Interviewer: The target is a PAS domain-containing protein from an unclassified Methylobacterium.

Target sequence: MTALELLRAVAHNAPVGVVVTDATIDLPGPTILYVNAAFGRLVGRDPGSLIGLSPRFMQGKETRRAQLDSFRRAMTAGVRFHGYLTNYRADGTRYRAEIDCRPLRSADGRIENFVSFEREVVRRVGR

Starting minibinder: MSLKEEINKLEQAIDLFESYLKIEEHVKYTKEDRIYMKKFKALMEKRAKEIRKEAKDKGLLPEAKGVDELEKKLDKLIKEAEKRNKR

Predicted complex (target, then binder):
């Protein structure tokens, strides 16, 4: 089983958004290699239409530089990131995203991918 | 793919499940969450069984024990998620 096949099996039915990119950090990357249906619903686009794009397309004027810098530092250091970003759907509406992102490594330690779990932060019903 | 790479992939899949649990830690689990966790557990147990069999067939007992340790991690994560879901 390839790394991508395993990730797809793990992520395909996940009820939260999952994004898999290549290991590129510099512009124009990272490049999306896989997203699940939950991520497509979150951004309001067909998952197939997101392949080949950079997750940077979700940034907008309310996306805070400090949050982006923190995320980039973690990716550059090759460590797990957990945090929040202001992201934008395809229709231009913004939402607060909670993100947990990890590098995936080959057995020899080389980073091959980044995998992010993402959900929209919302108030619980009845609170 | 080598056995070492297979074990690495299994470990990283379980680490990804921990990331899922992290972003869901403050929300009430839905029916979809419970179905996903059940399916994830079943897939990882199946994969672990396959990798362990290959390791034993090749006489690589430390690697087979390594798979046992990854299954213990998965069981711990599932039990913690189940406790959270009951609240």
């Amino acid at each position: 089983m390839t790394a991508l096949e395993l990730l797809r099996a793990v992520a395909h039915n996940a009820p939260v958004g999952v994004v898999v990119t290549d290991a590129t950090i510099d512009l124009p990357g990272p490049t999306i290699l896989y997203v699940n249906a939950a991520f497509g619903r979150l951004v309001g686009r067909d998952p197939g239409s997101l392949i080949g794009l950079s997750p940077r397309f979700m940034q907008g004027k309310e996306t805070r530089r400090a949050q982006l810098d923190s995320f980039r530092r973690a990716m550059t250091a090759g460590v797990r990131f957990h945090g929040y970003l202001t992201n934008y759907r395809a229709d231009g509406t913004r939402y607060r995203a909670e993100i947990d992102c990890r590098p995936l490594r080959s057995a020899d330690g080389r980073i091959e991918n980044f995998v992010s779990f993402e959900r929209e932060v919302v108030r619980r019903v009845g609170r | 793919m080598s056995l070492k790479e297979e074990i690495n992939k299994l470990e990283q899949a379980i680490d990804l499940f921990e990331s899922y649990l992290k972003i869901e830690e403050h929300v009430k689990y839905t029916k979809e969450d419970r179905i996903y966790m059940k399916k994830f557990k079943a897939l990882m147990e199946k994969r672990a069984k396959e990798i362990r069999k290959e390791a034993k067939d090749k006489g690589l007992l430390p690697e087979a024990k390594g798979v046992d340790e990854l299954e213990k991690k998965l069981d711990k994560l599932i039990k913690e998620a189940e406790k959270r879901n009951k609240r």

Designer: Every structure and every effect on binding here comes from computation, not from an experiment.

Interviewer: Might the binder's Gln12→Ile mutant be expected to bind more poorly than the starting design?

Designer: Yes, far poorer binding is expected. Gln12, in the binder's first helix, rests against target Leu104 and hydrogen-bonds to the backbone of target Arg105. Isoleucine keeps the Leu104 contact, but its side chain cannot form that bond, which probably contributes to the loss.

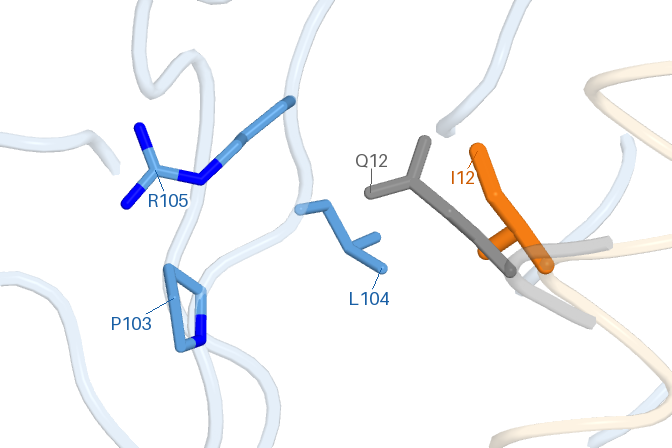
Gln12→Ile, with the old side chain gray, the new one orange, and target Pro103, Leu104 and Arg105 blue. Throughout, dashed lines are the polar contacts of just the one model drawn; the discussion ignores those that don't recur across predictions.

Interviewer: Is the Ile23→Trp version a better binder than the working design, which is still the starting sequence?

Designer: No, it is predicted to be poorer. In the first helix, both side chains reach target Glu98, Asp100, Phe117 and Arg119. Tryptophan adds target Glu118 but gives up Val16, Ile99 and a backbone hydrogen bond to Arg119, suggesting that the large ring fits less well.

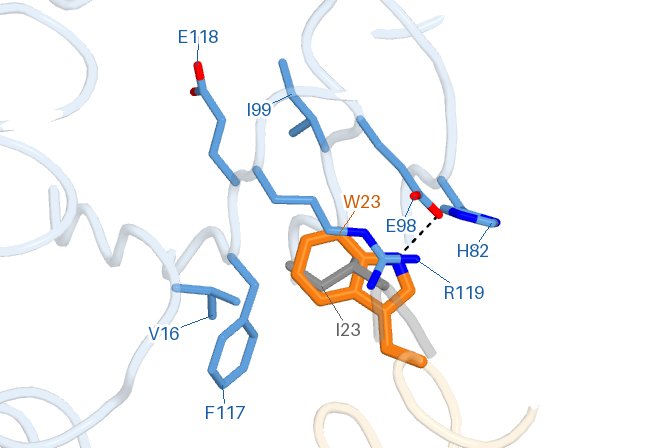
Ile23→Trp among target Val16, Glu98, Ile99, Phe117 and Arg119.

Interviewer: Glu5→Ile: good idea or bad idea for binding?

Designer: Bad idea; predicted binding drops sharply. Either residue, early in the first helix, lies against target Ala107. However, binder Asn8 loses its hydrogen bond to the target's Arg105 backbone, and a new one from binder Lys9 to the target's Met1 backbone apparently does not compensate.

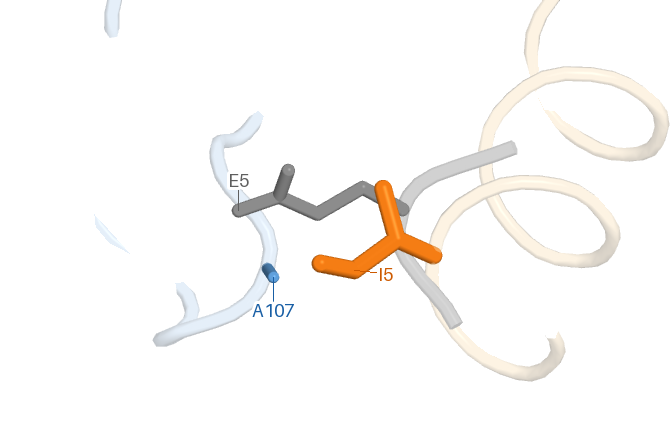
Glu5→Ile beside target Ala107.

Interviewer: Might Lys22→Phe weaken binding?

Designer: No, predicted binding is similar. This first-helix lysine contacts target His82 and Asp100, while phenylalanine keeps only His82. A positive charge here seems dispensable, despite the nearby acid.

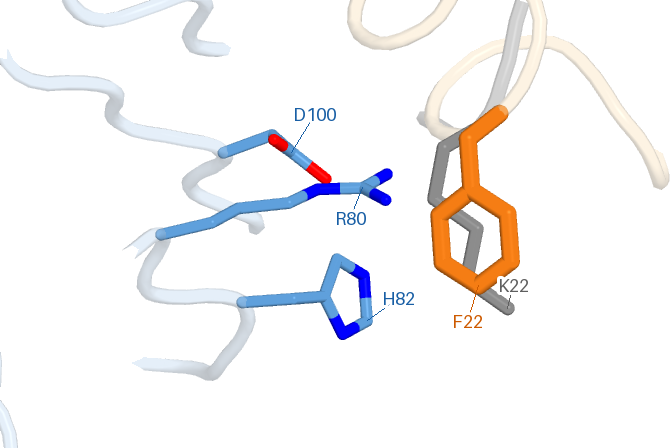
Lys22→Phe with target Arg80, His82 and Asp100.

Interviewer: Does the His26→Asn mutant bind better than the working design?

Designer: No, they are on par in the predictions. Neither residue in this binder loop makes a lasting contact with the target, which may be why the swap matters little.

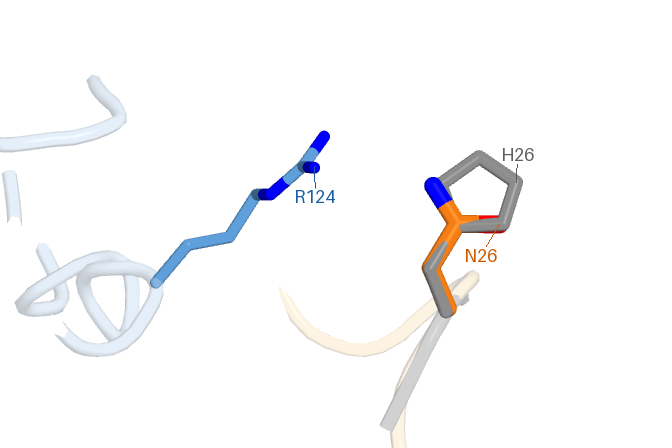
His26→Asn, shown with target Arg124.

Interviewer: Is Leu16→Ile a good or bad idea?

Designer: Bad, with a large fall in computed binding. From the first helix, Leu16 reaches a hydrophobic patch of target Leu104, Val115 and Phe117. Isoleucine retains only Phe117. It is just as large but branches closer to the backbone, so shape is the likely problem.

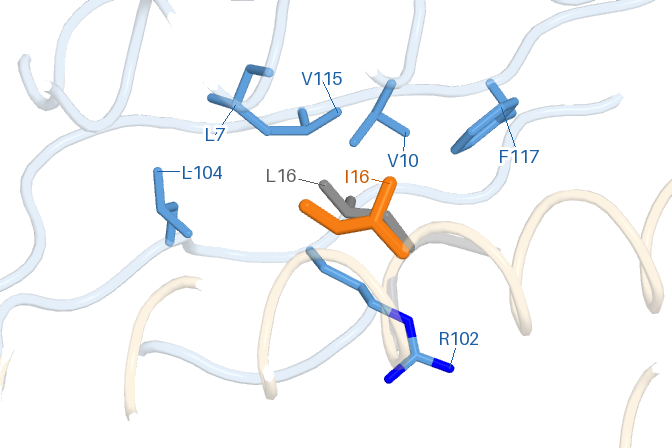
Leu16→Ile with target Val10, Leu104, Val115 and Phe117.

Interviewer: Would you expect poorer binding from Val27→Asn?

Designer: No, it is expected to be about the same. Val27, in the binder's loop, only grazes target Arg119. Asparagine hydrogen-bonds to that arginine, but perhaps gains little over bonding with water.

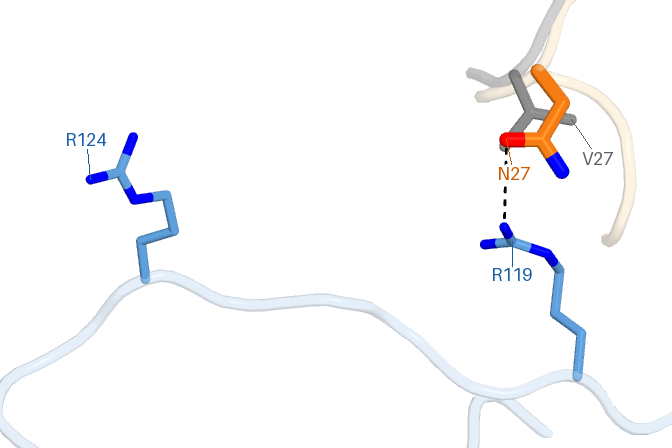
Val27→Asn with target Arg119 and Arg124.

Interviewer: Does Glu5→Val improve on the working design?

Designer: No, it is a poorer binder in the model. Valine hardly reaches target Ala107. As with isoleucine, binder Lys9 gains a bond to the target's Met1 backbone while binder Asn8 loses its bond to target Arg105. Both branched replacements may disturb how this end of the helix sits.

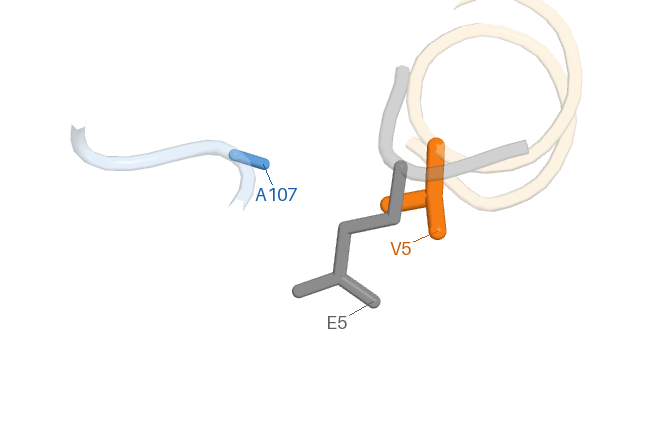
Glu5→Val beside target Ala107.

Interviewer: And Gln12→Glu, good or bad for binding?

Designer: Bad; predicted affinity falls steeply. Glutamate only brushes target Leu6, Leu104 and Arg105, and the bonds from binder positions 8 and 12 to the Arg105 backbone disappear. Like isoleucine, charged glutamate lacks a side-chain hydrogen-bond donor, so glutamine's amide is probably what this site needs.

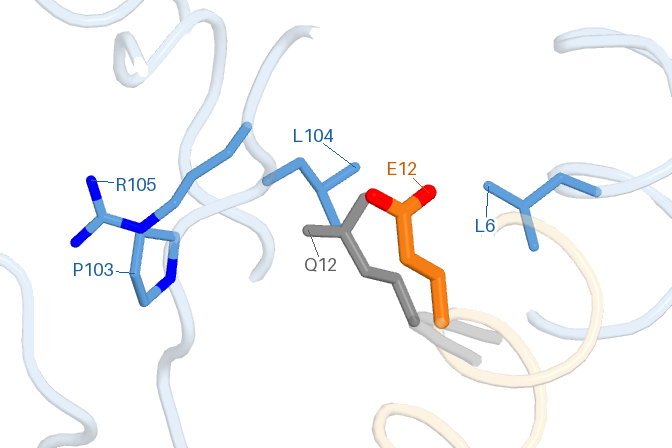
Gln12→Glu with target Leu6, Leu104 and Arg105.

Interviewer: Might the Asp33→Glu mutant bind more poorly?

Designer: Yes, much poorer binding is predicted. Asp33, in the binder's second helix, scarcely meets target Pro15. The longer glutamate settles against it and forms a salt bridge with target Arg119, while binder Ile23 loses target Val16. These contacts do not explain so large a drop.

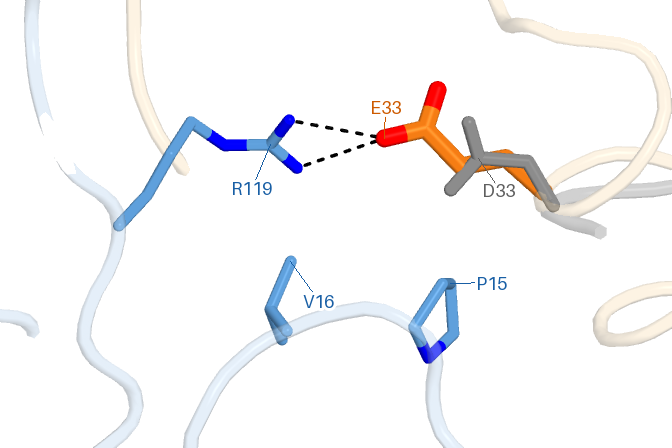
Asp33→Glu with target Pro15, Val16 and Arg119.

Interviewer: Is the Val27→Leu version better than the working design?

Designer: No, its modelled binding is weaker. Leucine turns the loop's glancing contact with target Arg119 into a fuller one, so the contacts offer no clear reason for the decline.

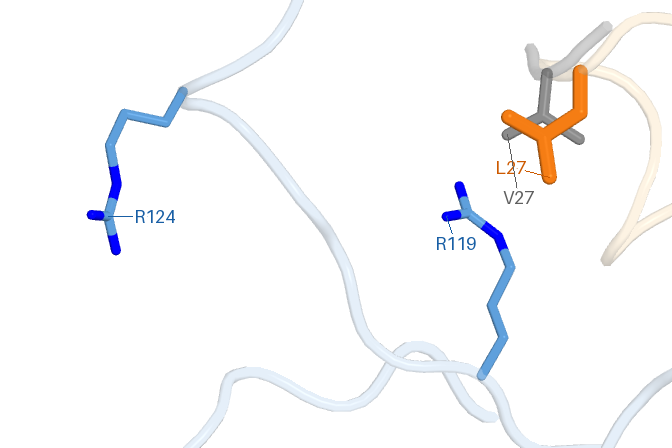
Val27→Leu with target Arg119 and Arg124.

Interviewer: Leu16→Thr: good idea or bad?

Designer: Bad idea; binding is predicted to be far weaker. Threonine keeps target Phe117 but loses Leu104 and Val115, although binder Leu43 picks up target Val10. It shares isoleucine's early branching, so lack of reach explains both mutants more plausibly than polarity does.

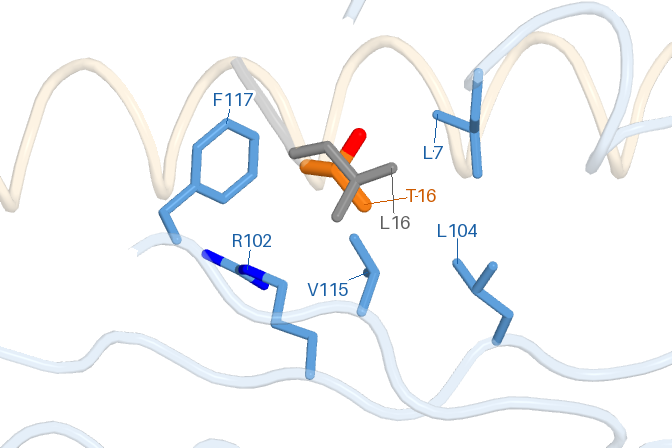
Leu16→Thr with target Leu104, Val115 and Phe117.

Interviewer: Should we expect Ser19→Gln to bind less well?

Designer: Yes, the computed loss is large. Ser19, in the first helix, hydrogen-bonds to target Asp100 and Arg102 and touches Phe117. Glutamine keeps those bonds and adds one to the Asp100 backbone, but leaves Phe117. Binder Glu18 also loses its salt bridge to target Arg102, and binder Lys22 its contact with target His82. The longer side chain may crowd this polar cluster.

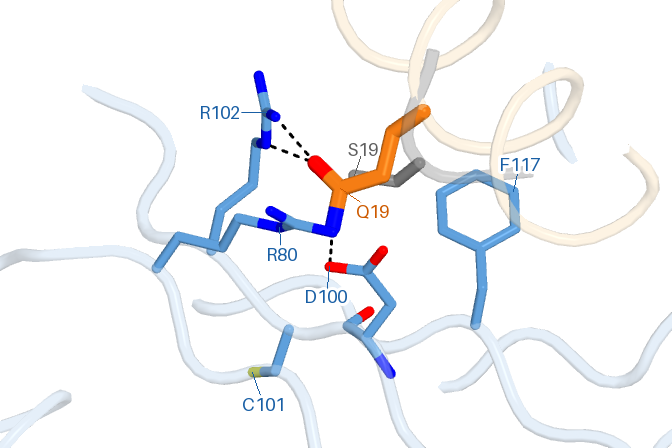
Ser19→Gln with target Asp100, Arg102 and Phe117.

Interviewer: Is the Glu24→Thr mutant a better binder than the working design?

Designer: Yes, it is predicted to be better, and it becomes the working design. Glu24, in the first helix, leans on target Val16, which threonine only skims. Meanwhile, binder Val27 closes on target Arg119 and binder Glu32 on target Pro15. A smaller, neutral residue may let these neighbours settle in.

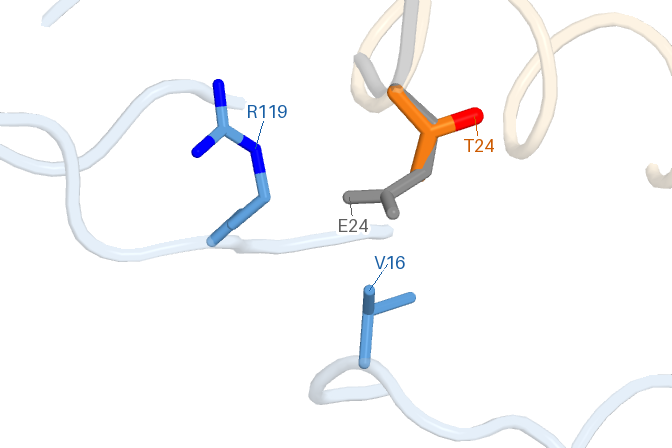
Glu24→Thr with target Val16 and Arg119.

Interviewer: With Thr24 in place, is Lys39→Glu a good or bad idea?

Designer: Neither, really; predicted binding holds steady. Lys39, in the second helix, has no persistent target contact, and glutamate only brushes target Asn13. The charge seems to matter little, and the working design keeps lysine.

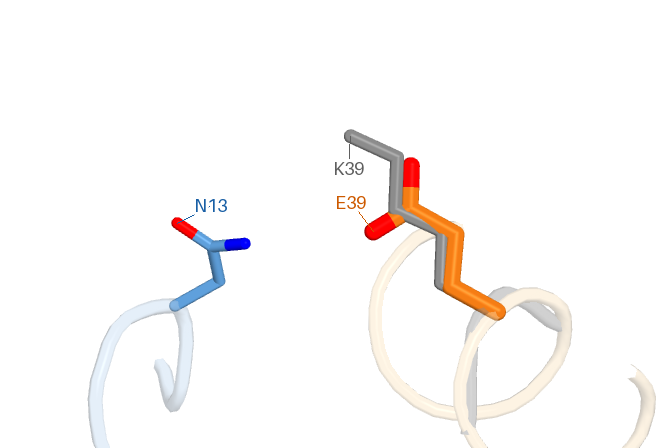
Lys39→Glu beside target Asn13.

Interviewer: Might Lys9→Ser be expected to bind more poorly?

Designer: No, better binding is expected, and the mutation is kept. Lys9, in the first helix, lies against target Ala3 and Leu6, which serine hardly touches. Binder Met1, Asn8 and Leu43 gain contacts with target Thr2, Ala107 and Leu6, respectively, while binder Asp15 and Leu16 no longer rest on target Arg102 and Leu104. Removing the long lysine may let both helices sit more favorably.

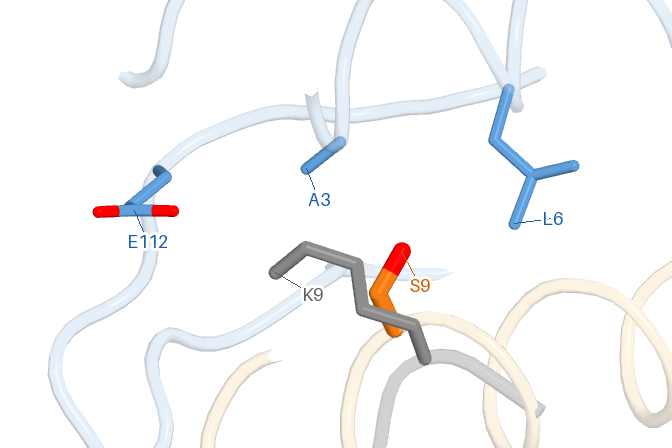
Lys9→Ser with target Ala3, Leu6 and Glu112.

Interviewer: Which design comes out best overall?

Designer: The one carrying Glu24→Thr and Lys9→Ser. It is predicted to bind better than the start, and its interface is modelled with confidence.

Final sequence: MSLKEEINSLEQAIDLFESYLKITEHVKYTKEDRIYMKKFKALMEKRAKEIRKEAKDKGLLPEAKGVDELEKKLDKLIKEAEKRNKR

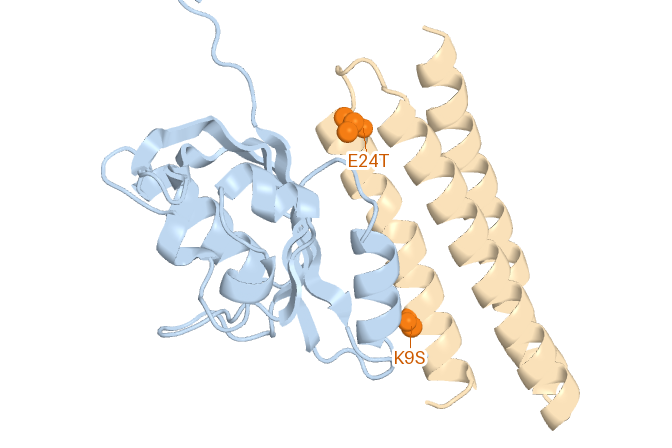
The final complex, with the target pale blue, the binder pale orange, and the changed side chains, Ser9 and Thr24, as orange spheres.

Interviewer: What does this target want from a binder?

Designer: The predictions favor a first helix closely matched to the target's strands. Binder position 12 suits glutamine, whose amide bonds to the target's Arg105 backbone alongside binder Asn8. Position 16 needs leucine's reach toward target Val115 and Phe117, position 19 a small polar serine at target Asp100 and Arg102, and position 23 isoleucine rather than a bulky tryptophan. Binder Tyr20, Tyr36, Phe40 and Leu43 cover the target's stretch from Leu6 to Val16, though no mutant tests them.

The predictions also favor small, uncharged polar residues at binder positions 9 and 24, and tolerate the swaps tried at 22, 26 and 39, as well as asparagine at 27. They argue against isoleucine or valine at 5, early branching at 16, leucine at 27 and glutamate at 33. An extra contact or salt bridge is not enough on its own: here the predicted gains come from shorter side chains that touch the target less while other binder residues touch it more.